User: The target is 8-oxo-dGTP diphosphatase from Actinomycetes: MIESTPVSVDVLVVRFAPGTRTVLLGIAARAAEPFEGELALPGVLLGRGERLRDAAGRAVVTKLGLPPDALSATGQLTTFDEPNRDPRGPTLSIALWATTDPALDEPGNVVWTPLDEVPPLAFDHDRIVADCRPLLAERLWRDVAFTAGLLGPIFTTAQALDATEALTGDRPYPANLGRTMERVPGLRRTTEQAAALPKGGRPPSLWRWE

The starting design is this minibinder: SIFEEMKSILTSVVSGISLEEVFENFKNFLKKNFPSLFDSDSEKVEKKIKKLFGKYSSFFIKKYLRRRRRRR

Predicted complex (target, then binder):
Amino acid sequence: MIESTPVSVDVLVVRFAPGTRTVLLGIAARAAEPFEGELALPGVLLGRGERLRDAAGRAVVTKLGLPPDALSATGQLTTFDEPNRDPRGPTLSIALWATTDPALDEPGNVVWTPLDEVPPLAFDHDRIVADCRPLLAERLWRDVAFTAGLLGPIFTTAQALDATEALTGDRPYPANLGRTMERVPGLRRTTEQAAALPKGGRPPSLWRWE
Amino acid sequence: SIFEEMKSILTSVVSGISLEEVFENFKNFLKKNFPSLFDSDSEKVEKKIKKLFGKYSSFFIKKYLRRRRRRR
């Protein structure tokens, strides 16, 4: 007889911070053993009949202290099955990405850190972050839900370049990125002007989701 | 000790910040997120706090410096 394996849902909650031109990852200190006090991705055991996106929402509410409607989008990344990743017993992890609304206030539990400056994490979460970083980079401009969740409903070409560089490590030429963005379903360059520039000059090009 | 080693590293790399201020910010972080760790004033609790400080002090020092620049 084969017994079932517990499943953890561990969430890479990301947001783009235009002021620092970085992609931030949300982590929090663990409230209980094992690894009490150590930083970790928000994670919960998947409940019977529970959908992955609902477990992700529960994780960010209970572990990061974010409000119930904080996530603008979520999706599955990959699975981690190392036998000893959880000292409590064999546990499968399904890693999900999630984006938070850029206008949302920052509640108290979460620690936001640039993806390039992630401290040591509990469990196998260092490996989860390292292996999932290229998967996040692949989604930008190719996954509408992820892209819209990361950049928000309206953004400039400069913000798009900054986010692309933050995730991929390379800054594309603006014309090349512009051609890529023109092919993204539902994304349109707008003739609307950005907010008035403090120093004058041409307003930045704006992009908007339909 | 880990605390003395970290203080030596900070003195050699980053001037102008207090190791005591970094440690107090870290203790306040733990109090906010793990109040139960501070229910008992045992030597085990103190050792746990010092172990966590050793593990994460570099990260919190970087965040402190970044916060200071943003406030300017």

Expert: All structures and binding effects here are computed estimates, with no experimental test behind them.

User: Binder K32 hydrogen-bonds to the backbone of target G108, while binder K55 lies against target P120 and forms a salt bridge with target E38. Do K32Q and K55F together hurt predicted binding?

Expert: Yes, they are predicted to hurt it badly, so the starting design stays. The variant has no reliably modelled position on the target. Both substitutions remove positive charge facing an acidic surface, which may explain the loss, though their effects cannot be separated.

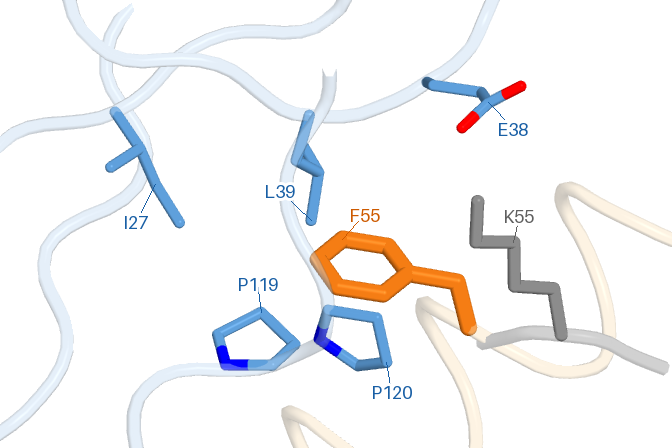
K55F is overlaid on the earlier pose, with the old side chain gray, the new one orange, and target residues including E38, L39 and P120 blue. The close-ups each come from a single predicted structure, whose polar contacts are dashed; the discussion ignores those that don't recur across predictions.

User: Binder N33 has no lasting target contact, while Y56 nestles among target E38, L39, P119 and P120, hydrogen-bonding to the L39 and P120 backbones. Are N33Y and Y56L likely to make the binder stickier?

Expert: No, it is predicted to be less sticky, and both are dropped. Its placement is too uncertain to read contacts from. Leucine lacks tyrosine's ring and hydroxyl, a plausible cause, but N33Y could contribute.

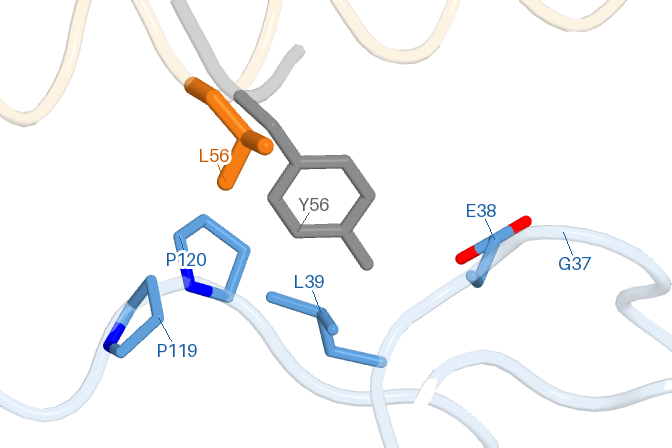
Binder Y56L is shown with target E38, L39, P119 and P120.

User: Neither F3 nor V14, in the binder's first helix, touches the target consistently. Is the F3Y and V14F variant predicted to bind better, worse or the same?

Expert: Far better in the prediction, making it the best design so far. Binder Y3 rests against target V111, T113 and P114 and hydrogen-bonds to target E117, including its backbone, while binder F14 makes no regular contact. The binder shifts: its I2 reaches target V111, its K7 pairs with target E117, and its F59 leaves target L39 and V111. The added hydroxyl probably anchors the first helix, although V14F may help indirectly.

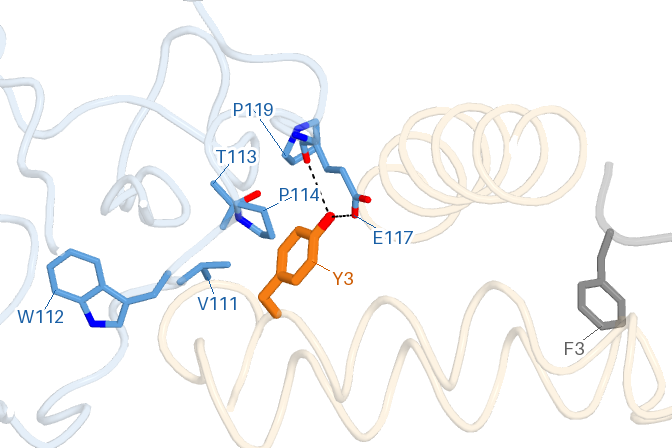
Binder F3Y is shown with target V111, T113, P114 and E117, with the old binder overlaid on the new pose.

User: Binder F59, in the third helix, now covers target E117, V118, P119 and P120. Does F59L hurt predicted binding?

Expert: Yes, predicted binding falls sharply, so F59 stays. No dependable bound arrangement emerges. Leucine is also hydrophobic, which suggests that this proline-containing loop needs the broad, flat face of a ring.

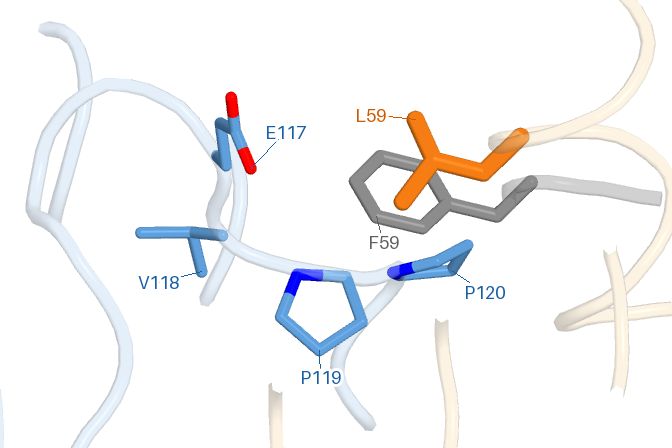
Binder F59L is shown beside target E117, V118, P119 and P120.

User: Binder I2 touches target N109 and V111, and binder L52 lies over target G37 and E38. Are I2V and L52A likely to make the binder stickier?

Expert: No, it is expected to be less sticky, and neither is kept. Binder V2 retains only target V111, and binder A52 just grazes target G37. Shortening both side chains probably gives up useful packing, despite new contacts such as binder M6 with target L39.

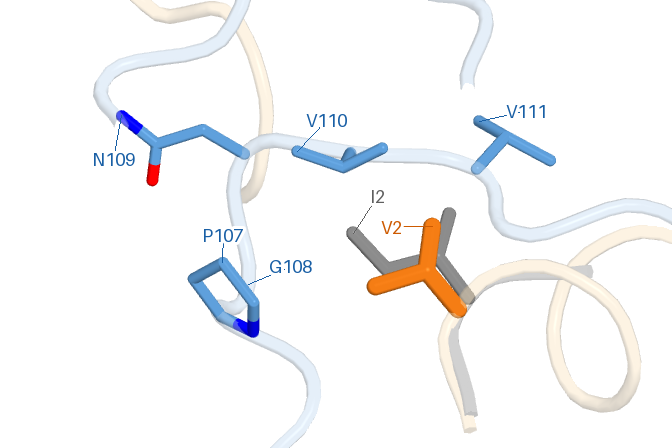
Binder I2V is shown near target G108, N109, V110 and V111.

User: In the binder's third helix, I49 has no persistent target contact and K63 leans on target E117. How does the I49V and K63S variant compare with the best design so far?

Expert: It is predicted to bind better, and both substitutions carry forward. Binder V49 stays off the interface, and S63 only brushes target E117. These contacts do not explain the gain.

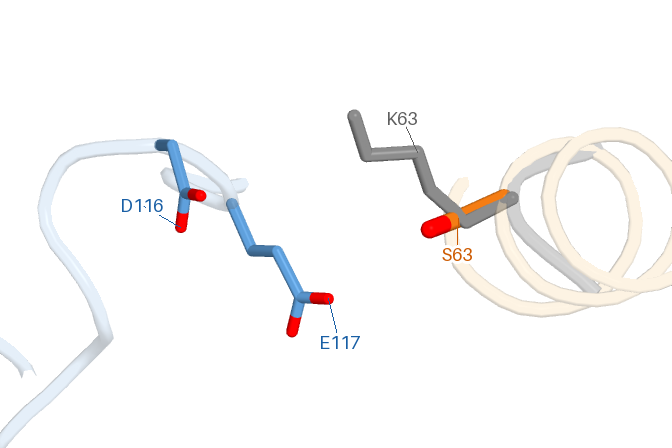
Binder K63S is shown with target D116 and E117.

User: Binder L19, in the second helix, has no stable contact with the target. Does L19E hurt predicted binding?

Expert: No, it is predicted to help, and this becomes the best design so far. Binder E19 finds no target partner either. Binder K48 loses a salt bridge to target E36, and binder Y56 loses its hydrogen bond to target P120, so the contacts leave the improvement unexplained.

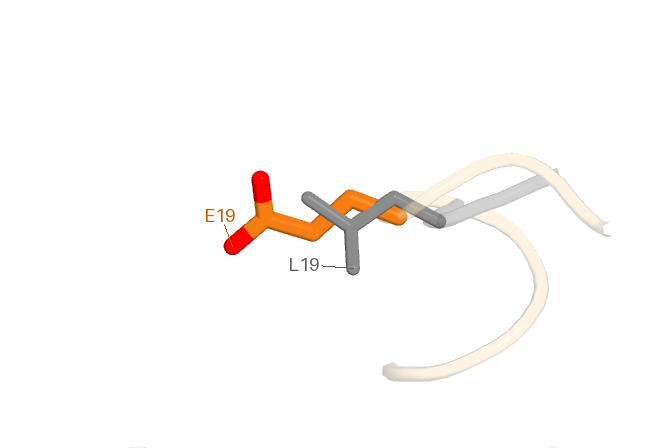
Binder L19E is shown with no target residue near enough to draw.

User: Binder F59 still spans the target loop from E117 to P120. Is F59D likely to make the binder stickier?

Expert: No, it is predicted to be much less sticky, and F59 is retained. Binder D59 touches only target P120, and binder Y3 loses its hydrogen bond to the target E117 backbone. Aspartate is small and brings negative charge toward an acidic residue. Together with F59L, this points to a need for a large nonpolar surface here.

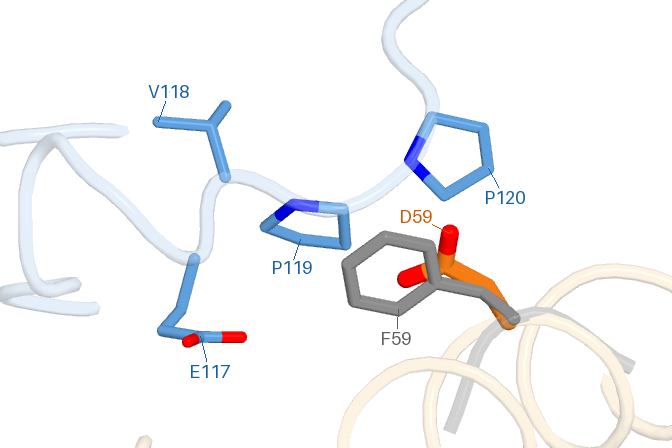
Binder F59D is shown against target E117, V118, P119 and P120.

User: Binder L52 contacts target G37 and E38. Binder Y56 sits against target L39, P119 and P120 and hydrogen-bonds to the L39 backbone. Is the L52H and Y56M variant predicted to be better, worse or the same?

Expert: Far worse in modelled binding, so it is set aside. Binder H52 keeps only target E38, and binder M56 only target P119. Methionine cannot replace the hydroxyl's hydrogen bond, and polar histidine may fit poorly over glycine; either could drive the loss.

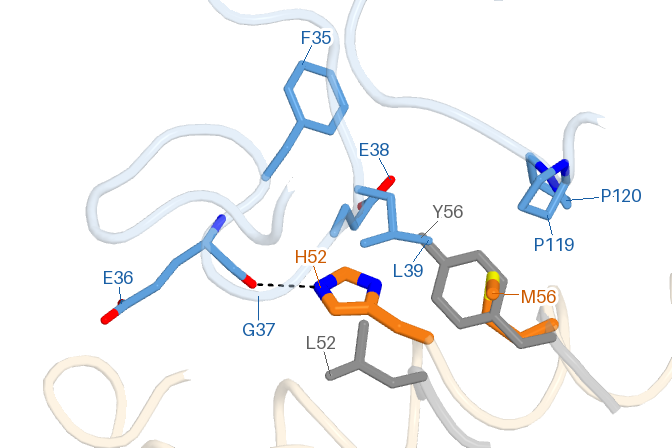
Binder Y56M and L52H are shown with target G37, E38, L39, P119 and P120.

User: Binder L37, in a loop, rests on target E36 and G37. Binder K48 forms a salt bridge with target E33 and hydrogen-bonds to the target E36 backbone. Do L37D and K48N hurt predicted binding?

Expert: Yes, the predicted damage is large, and both are discarded. Binder D37 puts a negative charge beside target E36, which binder N48 scarcely reaches. Repulsion and the lost lysine interactions probably outweigh a new salt bridge from binder K44 to target E36.

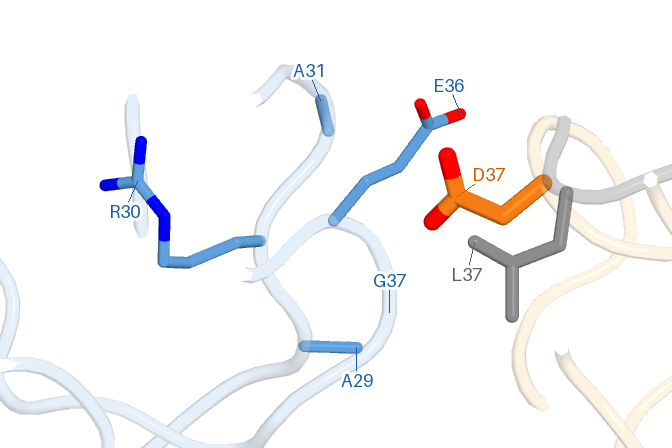
Binder L37D is shown near target A29, A31, E36 and G37.

User: Binder S15 and V22, in the first and second helices, have no regular target partners. Are S15E and V22T likely to make the binder stickier?

Expert: No, predicted binding is about the same, so the best design so far stands. Neither new residue engages the target. Binder K48 moves its salt bridge from target E33 to E36 and loses its backbone hydrogen bond, while binder Y56 regains one to target P120. These changes may roughly cancel.

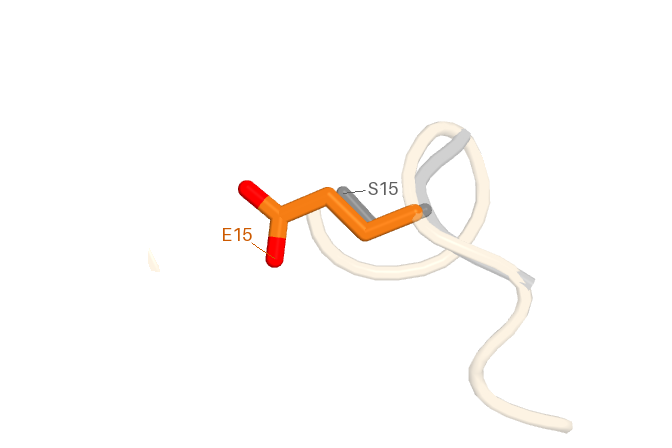
Binder S15E is shown without target residues, as none lies close enough.

User: Binder L37 lies on target E36 and G37, and binder Y56 on target L39, P119 and P120. Is the L37R and Y56H variant predicted to bind better, worse or the same?

Expert: Much worse by prediction, and neither is adopted. The binder cannot be placed with confidence. Arginine might seem suited to an acidic loop, but it may sacrifice leucine's fit, and histidine may be too short for tyrosine's hydrogen bond. The pairing hides which matters more.

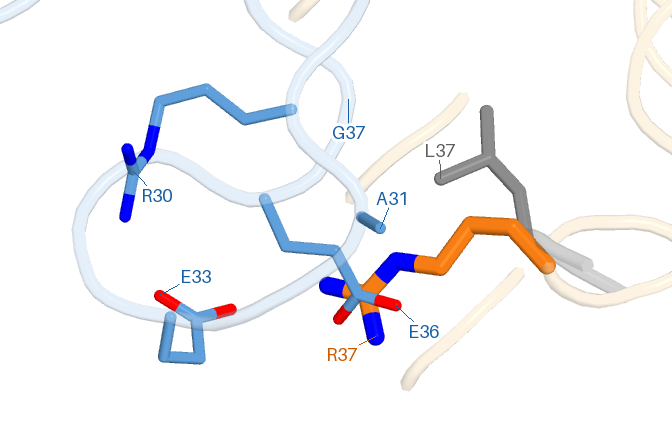
Binder L37R is overlaid on the earlier pose, near target E33, E36 and G37.

User: Binder K51 forms a salt bridge with target E38, and binder L37 still meets target E36 and G37. Do L37I and K51Q hurt predicted binding?

Expert: Yes, computed binding suffers greatly, so both are left out. Binder I37 keeps only target E36, and binder Q51 offers target E38 a neutral hydrogen bond. Farther away, binder I2 loses target V111, and binder Y3 loses target P114 and a hydrogen bond to target E117. Altered branching or lost charge may unsettle the wider interface.

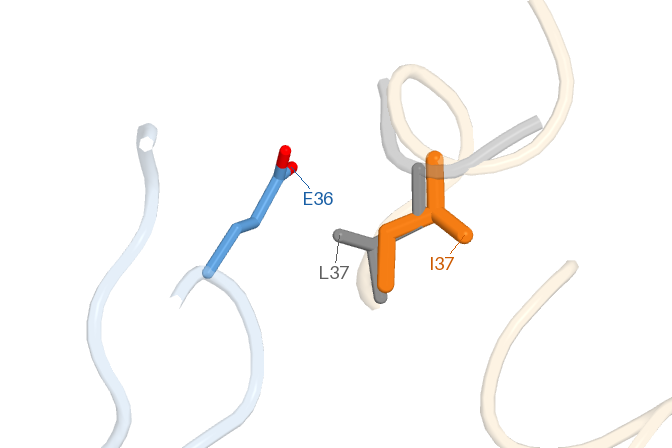
Binder L37I is shown beside target E36, with the old binder overlaid on the new pose.

User: Binder Y56 hydrogen-bonds to the target L39 backbone beside P119 and P120, and binder R67 forms a salt bridge with target E117. Are Y56L and R67Y likely to make the binder stickier?

Expert: No, it is expected to be far less sticky, and the pair is rejected. Binder L56 still touches target L39 and P119 but lacks the hydrogen bond, and binder Y67 finds no lasting partner. The remaining hydrophobic contact apparently cannot make up for the lost polar interactions.

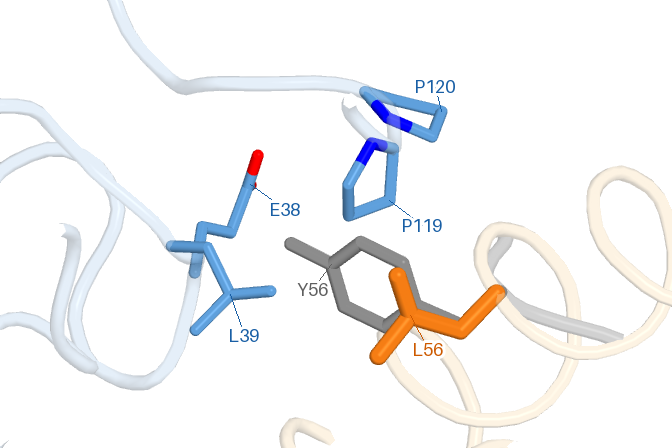
Binder Y56L is shown among target E38, L39, P119 and P120.

User: Binder S1, at the chain's tip, lightly touches target E106. Is the S1D variant predicted to be better, worse or the same as the best design so far?

Expert: About the same in predicted binding, so S1 stays. Binder D1 merely skims target W112, and binder Y56 recovers its hydrogen bond to target P120. The tip is probably too loosely engaged to matter much.

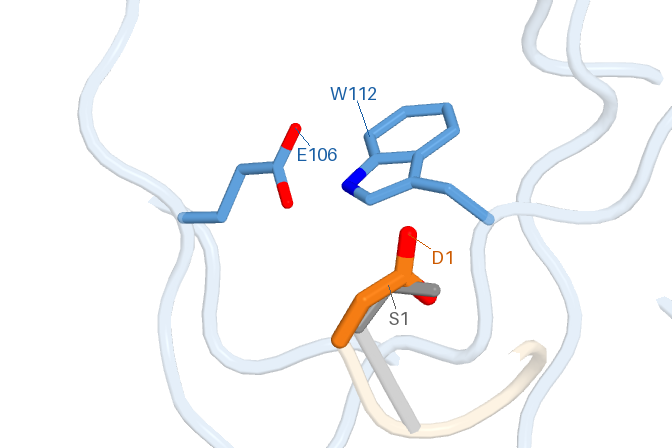
Binder S1D is shown with target E106 and W112.

User: Which design is best overall?

Expert: The one carrying F3Y, V14F, L19E, I49V and K63S, which has a confidently modelled interface and is predicted to bind far better than the start: SIYEEMKSILTSVFSGISEEEVFENFKNFLKKNFPSLFDSDSEKVEKKVKKLFGKYSSFFIKSYLRRRRRRR

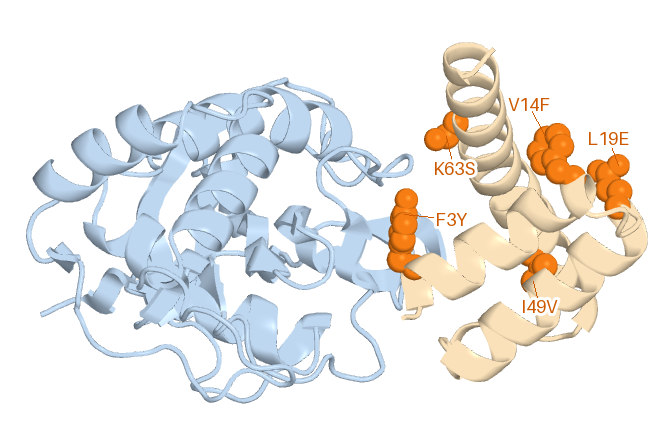
The final complex has the target in pale blue and the binder in pale orange, with side chains that differ from the start as orange spheres.

User: What does this target want from a binder?

Expert: The predictions favor aromatic anchors on the binder: Y3 against target V111, T113 and P114, hydrogen-bonding to E117; Y56 reaching the target L39 backbone; and F59 across target E117 to P120. Only F59 is varied alone, so its evidence is the most direct.

Around these, they favor hydrophobic binder side chains, with I2 on target V111 and leucines 37 and 52 over target G37. Positive binder residues meet the target's glutamates: K48 pairs with E33, K51 and K55 with E38, and K7 and R67 with E117. Binder position 63 can do without its charge, and its serine hydrogen-bonds to target E117 in the final model.

The predictions argue against replacing the binder's Y56 or F59, trimming its hydrophobic contacts, removing its salt bridges, or placing acidic side chains at positions 37 and 59, next to the target's own negative charges.